The target, a TfoX family protein from Enterobacteriaceae: MRLSKYSLDAALKEKSTRNTRERLKDLPNMSFHLEAILGEVGIKDVRALRILGAKMCWLRLRQQNSLVTEKILFMLEGAIIGIHEAALPVARRQELAEWADSLTPKQEFPAELE

The starting antibody Fv: VH: QVQLQESGPGLVKPSETLSLTCTVSGFLGPDDEFHWVRQAPGKGLEWLGVIFLHGIPFYNTPFTSRLTISVDTSKNQFSLKLSSVTAADTAVYYCARRLSSPLKHWGQGTLVTVSS VL: EIVLTQSPDFQSVTPKEKVTITCRASQSVRSRLHWYQQKPDQSPKLLIKHASTLESGIPSRFSGSGSGTDFTLTINSLEAEDAATYYCQQYRRIHKTFGQGTKLEIK

This is the structural model for those sequences.
């Protein structure tokens, strides 16, 4: 079998598998509500979810609704890697939690409150 | 192994746009963060902003009107443009990459002088 | 904005002495603080991550401590090669900030 550079490059340019039409609802942690809000921010299929990754998808959701929780971030990561969100490795969960917390929209305490 | 290298003109005239590129060797993932940090001569480190791969940039507040950070994944490059520069923008400019931990991978830095 | 204030700004030190550098945050950063070393004409180098975790390859004479708003970098027997500027950096928020730096010189 011969592998050409073009064939490998074409496979890499297609971020999702060409043979799958996986629906968001088929992924772990995916509810009707989560699929709907992902759709509202333009994330309509598994390919988009995997290309953007959990952090960027969550950021888009958070920009639409500041009440989107860090649990949603864990659910998105689990969906991408194919596991229940409770089964995320501890180190990865902590990394995601720290990242989400760094984006918390809570006002920094202005001078009048300090 | 990850390496970063800044490139761009070393001299920029006042009121013009400072434009720098950081070339990243190694594999890029969706969690990559690409930061710009500068250091005026004899001064401390100043964080300018960050961009995520395929994501939205975040800028340090004083720079929001003048700074653009972008990424070109096909070239493994990310770029900085700072408009309307003055002598106060003379600095060594660093690019840095974060992989789930602190800024561990830094470029060597490039001096940009703003002078007539 | 989270302001980090280091103390002292400058210190001239004798080899083998213990050196303590402090970093005070204007609001809590929990334990989300790093320490960097920068020698002249070099990029910053990570020393301590997460307030107290020594980075791989860094000599054990370096240590970090603190949480909340008050943090300390300690060098327990200064070596000549430790002459450098040291910066704290918070990552509590996505908008990173650095302390103003502490320059150590050998006397």
């Amino acid at each position: 079998m011969r592998l050409s550079k073009y064939s490998l490059d074409a496979a890499l340019k297609e971020k999702s598998t060409r043979n799958t039409r996986e629906r968001l609802k088929d992924l772990p942690n995916m509810s009707f509500h989560l699929e709907a809000i992902l759709g509202e921010v333009g994330i309509k299929d598994v390919r988009a979810l995997r290309i953007l990754g959990a952090k960027m998808c969550w950021l888009r959701l958070r920009q639409q609704n500041s009440l989107v929780t860090e649990k949603i971030l864990f659910m998105l990561e689990g969906a991408i890697i194919g596991i229940h969100e409770a089964a995320l490795p501890v180190a990865r969960r902590q990394e995601l939690a720290e990242w989400a917390d760094s984006l918390t929209p809570k006002q920094e305490f202005p001078a009048e409150l300090e | 192994q990850v390496q970063l290298q800044e490139s761009g003109p070393g001299l920029v005239k006042p009121s013009e746009t400072l434009s720098l590129t950081c070339t990243v060797s190694g594999f890029l993932g969706p969690d990559d963060e690409f930061h710009w940090v500068r250091q005026a001569p004899g001064k401390g480190l100043e964080w300018l902003g960050v961009i995520f791969l395929h994501g939205i940039p975040f800028y340090n507040t004083p720079f929001t009107s003048r700074l653009t950070i972008s990424v070109d994944t096909s070239k493994n490059q990310f770029s900085l443009k700072l408009s309307s520069v003055t002598a106060a923008d003379t600095a060594v400019y660093y690019c840095a990459r974060r992989l789930s931990s602190p800024l561990k991978h830094w470029g060597q830095g490039t001096l940009v002088t703003v002078s007539s | 904005e989270i302001v980090l204030t280091q103390s002292p700004d400058f210190q001239s030190v004798t080899p083998k002495e213990k050196v303590t550098i402090t970093c005070r945050a204007s609001q809590s950063v929990r334990s989300r603080l790093h320490w960097y070393q920068q020698k002249p004409d070099q990029s910053p180098k990570l020393l301590i991550k997460h307030a107290s975790t020594l980075e791989s390859g860094i000599p054990s004479r370096f240590s970090g401590s603190g949480s909340g708003t008050d943090f300390t970098l300690t060098i327990n027997s200064l070596e000549a090669e430790d002459a450098a500027t040291y910066y704290c950096q918070q990552y509590r928020r996505i908008h990173k900030t650095f302390g103003q730096g502490t320059k150590l010189e050998i006397k």

The site lay mainly on two helical stretches of the target, one carrying K55, M56 and L59, the other running from R92 to L103. Target residues have no prefix here, while H: and L: mark the antibody's heavy and light chains, each numbered sequentially. All structures and outcomes below come from computational prediction, and real binding may differ.

At the start, H:F52 rested against M56 and W99, H:F58 covered L59 and L103, and H:D31 formed a salt bridge with R92. On the light chain, L:R30, L:R32 and L:R92 converged on D101, L:R93 paired with E108, and L:I94 made a backbone hydrogen bond with S102.

The first candidate combined L:R32V in CDR-L1 with L:R92L in CDR-L3. Besides pairing with D101, L:R32 lay against E98, and L:R92 hydrogen-bonded to the D101 backbone. Following these substitutions, predicted binding was greatly reduced, and the antibody could not be placed reliably. Putting two hydrocarbon side chains against an acidic patch was probably costly, though their effects could not be separated.

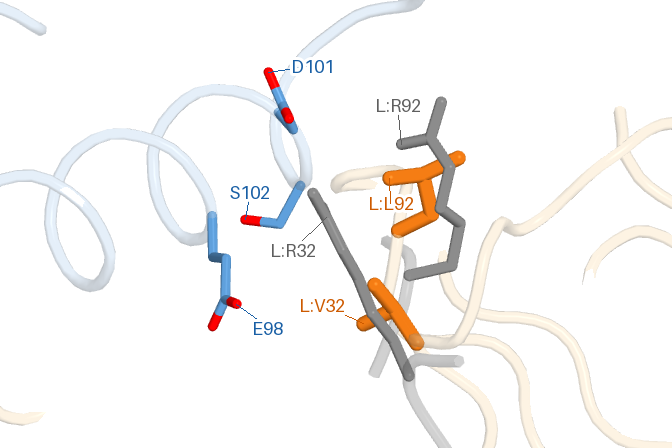
L:R32V and L:R92L near E98, D101 and S102, with old side chains in gray, new ones in orange and target residues in blue. In every panel, a dashed line is a polar contact in that particular model; the text goes by what most predictions agree on, which may be fewer bonds.

H:G55L added a side chain to a CDR-H2 glycine that only grazed M56. The sequence containing it was predicted to bind more loosely. No dependable pose emerged, but the loop may have needed glycine's flexibility or small size.

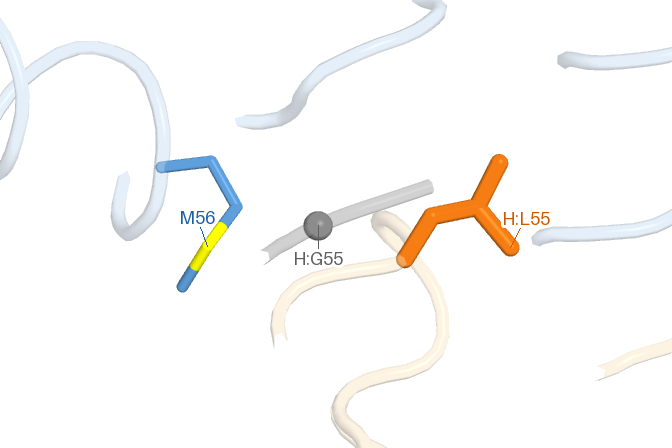
H:G55L beside M56.

Consider H:E33L, at a CDR-H1 glutamate in marginal contact with W99. It badly hurt modelled binding and left the pose uncertain. So slight a contact did not explain the loss; perhaps the glutamate supported the antibody's own loops.

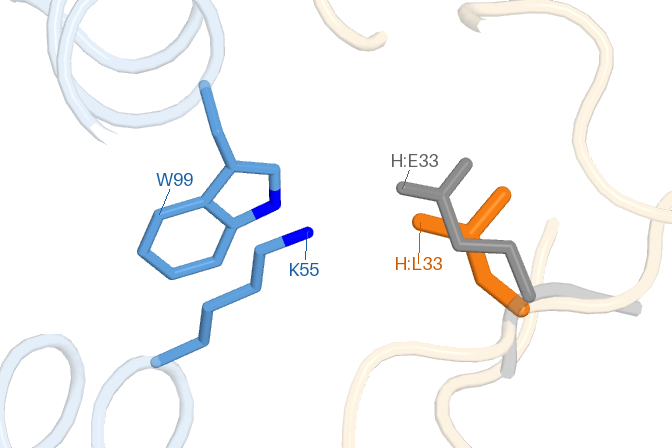
H:E33L laid onto the earlier design's pose, with K55 and W99.

L:R32K kept the positive charge of the arginine lying against E98 and D101. Following this substitution, computed binding was reduced, with no trustworthy placement. Charge alone apparently could not replace arginine, whose packing may also have mattered.

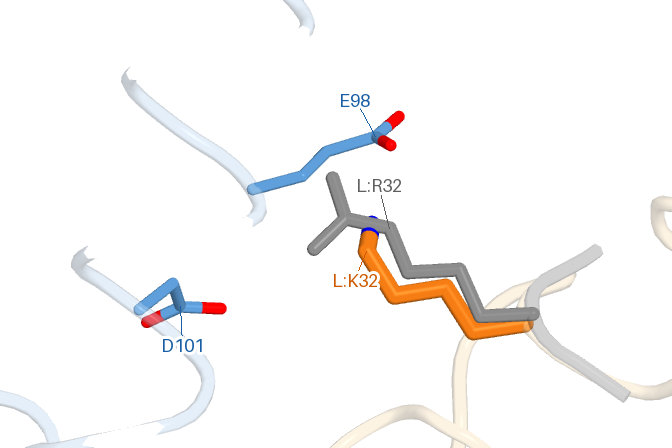
L:R32K beside E98 and D101.

L:R32S put a small polar residue in place of the same arginine. This sequence was also expected to bind more loosely, and its pose was unresolved. Serine was probably too short to lie along E98. The starting sequence remained the best design so far.

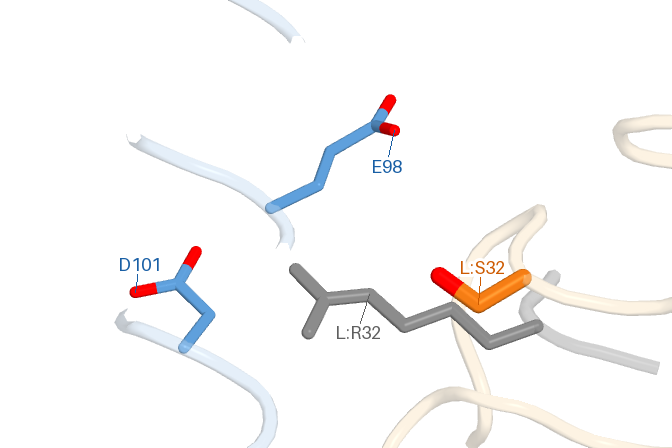
L:R32S beside E98 and D101.

The next candidate paired H:I56Y in CDR-H2 with H:S100R in CDR-H3, where the old residues just brushed M56 and E95, respectively. The pair helped predicted binding and was carried forward. H:Y56 packed against M56 and L59 and hydrogen-bonded to Q63, as suits a tyrosine on a hydrophobic patch with a polar rim. H:R100 lay against E95 and R92, despite sharing the latter's charge. Either substitution, or both, could have supplied the gain.

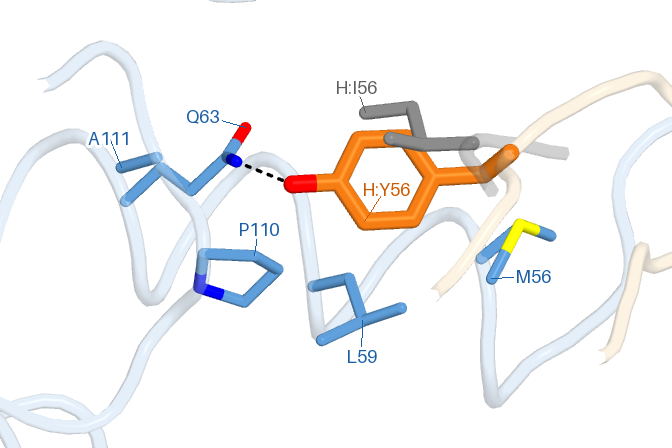
H:I56Y with M56, L59, Q63, P110 and A111.

On that background, H:F58L removed the CDR-H2 ring covering L59 and L103. Following the change, modelled binding was reduced. The antibody shifted, the leucine met E108 and F109 instead, and H:E33 gained a hydrogen bond to W99. The smaller side chain may have fitted the original hydrophobic patch less well.

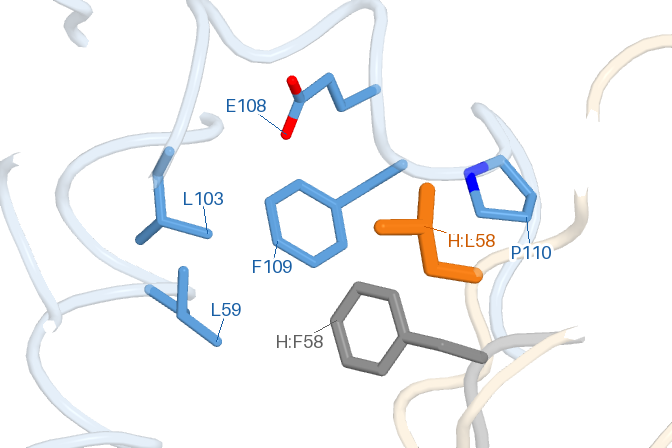
H:F58L with L59, L103, E108, F109 and P110.

L:Y91F took the hydroxyl off a CDR-L3 tyrosine that lightly touched E98 and S102. The sequence containing it was predicted to bind more tightly and became the best design so far. The ring's own contacts stayed slight, but L:H50 gained a hydrogen bond to E98 and H:Y56 reached P110, suggesting an indirect benefit.

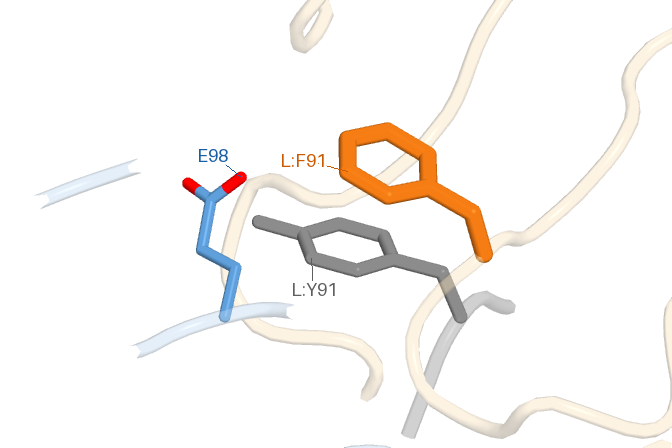
L:Y91F beside E98.

Take H:L53V, which shortened a CDR-H2 residue with no consistent target contact. It made little difference to computed binding and was not kept. Valine likewise found no partner. Elsewhere, the hydrogen bond from H:Y56 to Q63 reappeared, while H:R98 approached the similarly charged K55.

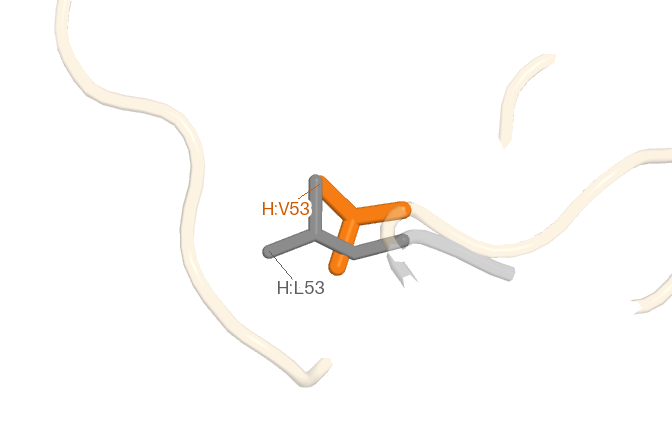
H:L53V, with no target residue near enough to draw.

H:D31Q neutralized the CDR-H1 aspartate paired with R92. Following this substitution, predicted binding fell sharply, and no convincing pose remained. Glutamine can hydrogen-bond but cannot form a salt bridge, so the charge pair was probably an anchor.

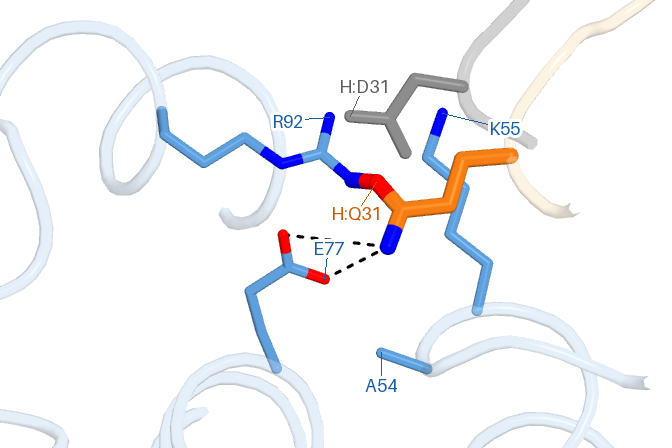
H:D31Q with A54, K55, E77 and R92.

H:F52M exchanged the CDR-H2 ring on M56 and W99 for a flexible side chain. This sequence was expected to bind about as tightly and was set aside. In a shifted pose, methionine lay against K55 and M56, perhaps preserving enough hydrophobic contact to compensate.

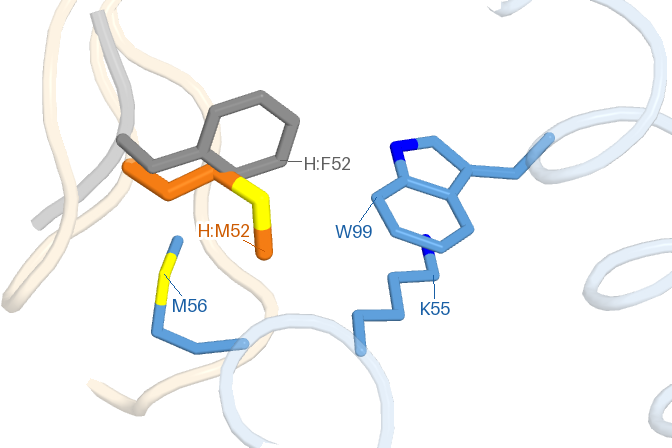
H:F52M with K55, M56 and W99.

Now to H:L99Y, at a CDR-H3 leucine without a stable contact on the target. It helped modelled binding and joined the best design so far. The tyrosine made no lasting contact either, but the pose moved: H:Y56 traded P110 for the target's L3, and H:F58 left F109. These changes did not clearly explain the gain, which may have come from loop shape.

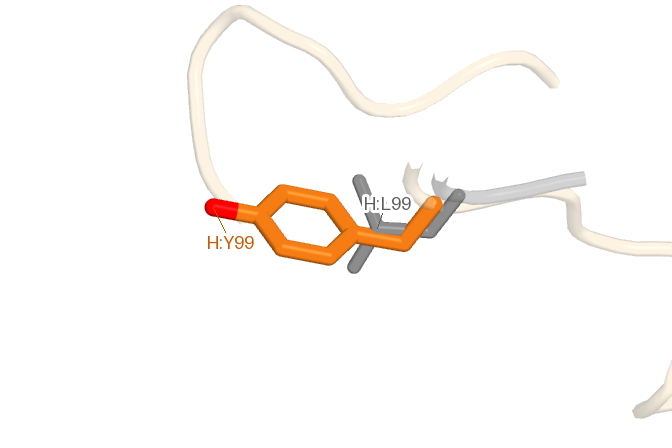
H:L99Y, with no target residue within drawing range.

L:R30K replaced another CDR-L1 arginine paired with D101. Following the swap, predicted binding was essentially unaltered, and arginine stayed. Lysine preserved the salt bridge, and L:R92 gained a hydrogen bond to the D101 backbone. Here either positive side chain seemed adequate.

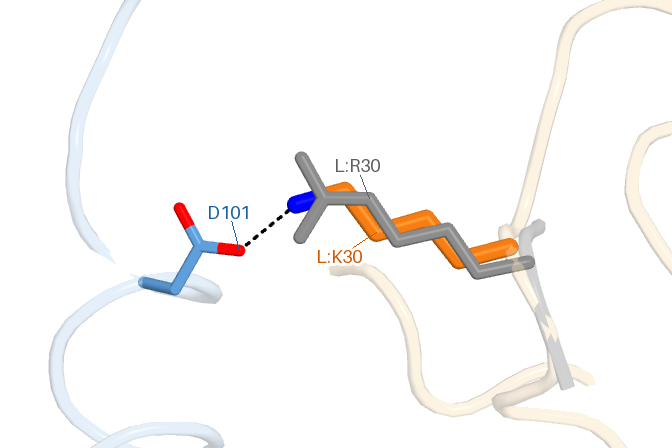
L:R30K beside D101.

L:R32M returned to the arginine on E98 and D101. The sequence containing it bound with much the same computed tightness and was not adopted. Methionine kept the packing on E98 without a salt bridge, L:R92 exchanged its own bridge to D101 for a backbone hydrogen bond, and H:F58 regained F109. Packing may thus have mattered more than charge at this position, although lysine and serine had been tried on an earlier, possibly less forgiving design.

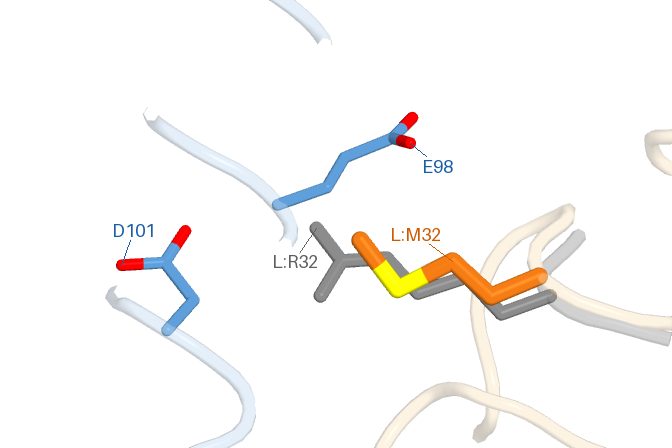
L:R32M beside E98 and D101.

Consider H:L53V together with H:F58Y, where the leucine had no regular partner and the phenylalanine rested on L103. The combination hurt predicted binding. The pose shifted, H:Y58 only skimmed L59 and L103, and H:Y56 lost its packing on the target's L3 and L59. Since H:L53V alone had been neutral earlier, the added hydroxyl, or its combination with valine, was the likelier cause.

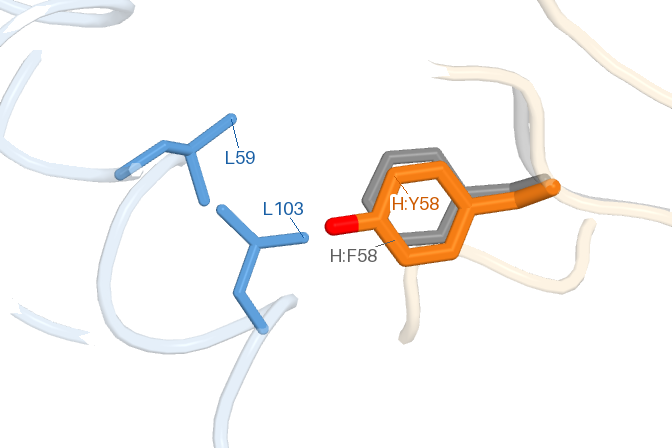
H:F58Y with L59 and L103, the old binder laid onto the new pose.

H:F58Y then came with L:S31N, changing the ring on L103 and a CDR-L1 serine with no persistent contact. Following these substitutions, modelled binding was about the same, and neither was kept. The pose shifted, placing H:Y58 on E108, F109 and P110 and taking H:Y56 off the target's L3, while the asparagine found no partner. The new packing may have offset what was lost, so tyrosine's effect seemed to depend on context.

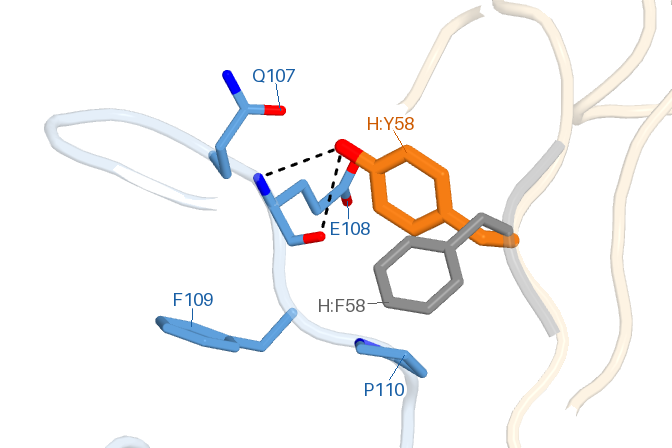
H:F58Y with Q107, E108, F109 and P110, the old binder laid onto the new pose.

L:F91K put a charge in place of the ring that grazed E98 and S102. The sequence containing it was predicted to bind far more loosely. The antibody moved, lysine just brushed S102, and L:H50 lost its hydrogen bond to E98. An aromatic ring here probably helped hold the neighbouring loops in position.

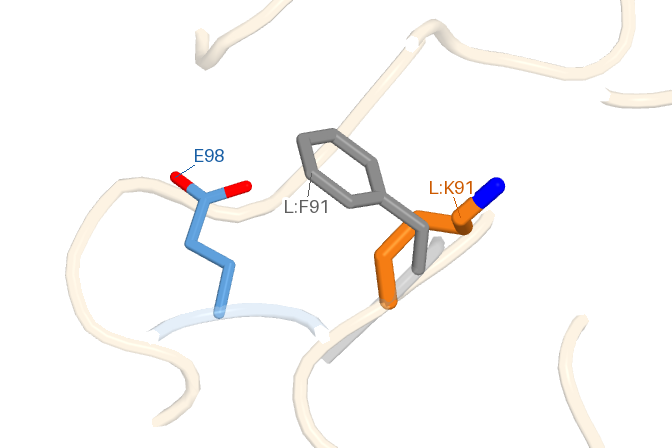
L:F91K beside E98.

The best design overall carried H:I56Y, H:L99Y, H:S100R and L:Y91F. Its predicted binding was far better than the starting design's, with moderate confidence in the modelled interface.

Its sequence: VH: QVQLQESGPGLVKPSETLSLTCTVSGFLGPDDEFHWVRQAPGKGLEWLGVIFLHGYPFYNTPFTSRLTISVDTSKNQFSLKLSSVTAADTAVYYCARRYRSPLKHWGQGTLVTVSS VL: EIVLTQSPDFQSVTPKEKVTITCRASQSVRSRLHWYQQKPDQSPKLLIKHASTLESGIPSRFSGSGSGTDFTLTINSLEAEDAATYYCQQFRRIHKTFGQGTKLEIK

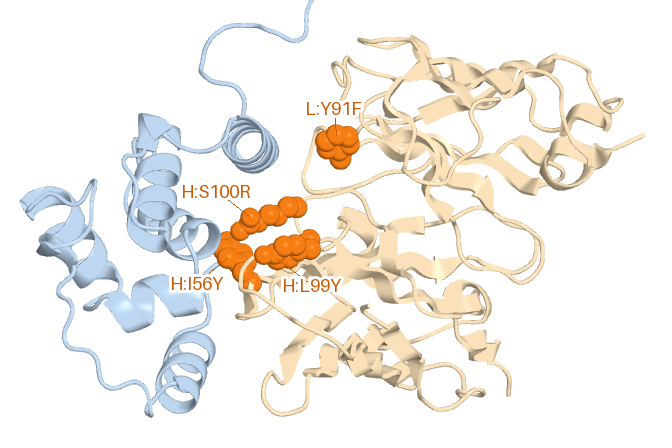
The whole final complex, with the target in pale blue, the binder in pale orange and side chains that differ from the start as orange spheres.

Against this target, the predictions favored hydrophobic heavy-chain residues over M56, L59, W99 and L103. That meant phenylalanine at H:58, phenylalanine or methionine at H:52, and a tyrosine at H:56 reaching Q63, though that tyrosine was only introduced alongside H:R100. They also favored an acidic H:D31 opposite R92 and a basic light-chain cluster around D101, within which L:30 tolerated lysine and L:32 tolerated methionine in the improved design.

Residues with little direct contact mattered too, with phenylalanine preferred at L:91, tyrosine at H:99, glutamate at H:33 and glycine at H:55. The predictions argued against neutralizing H:D31, making L:R32 and L:R92 hydrophobic together, placing lysine or serine at L:32 or lysine at L:91, and putting leucine at H:33, H:55 or H:58.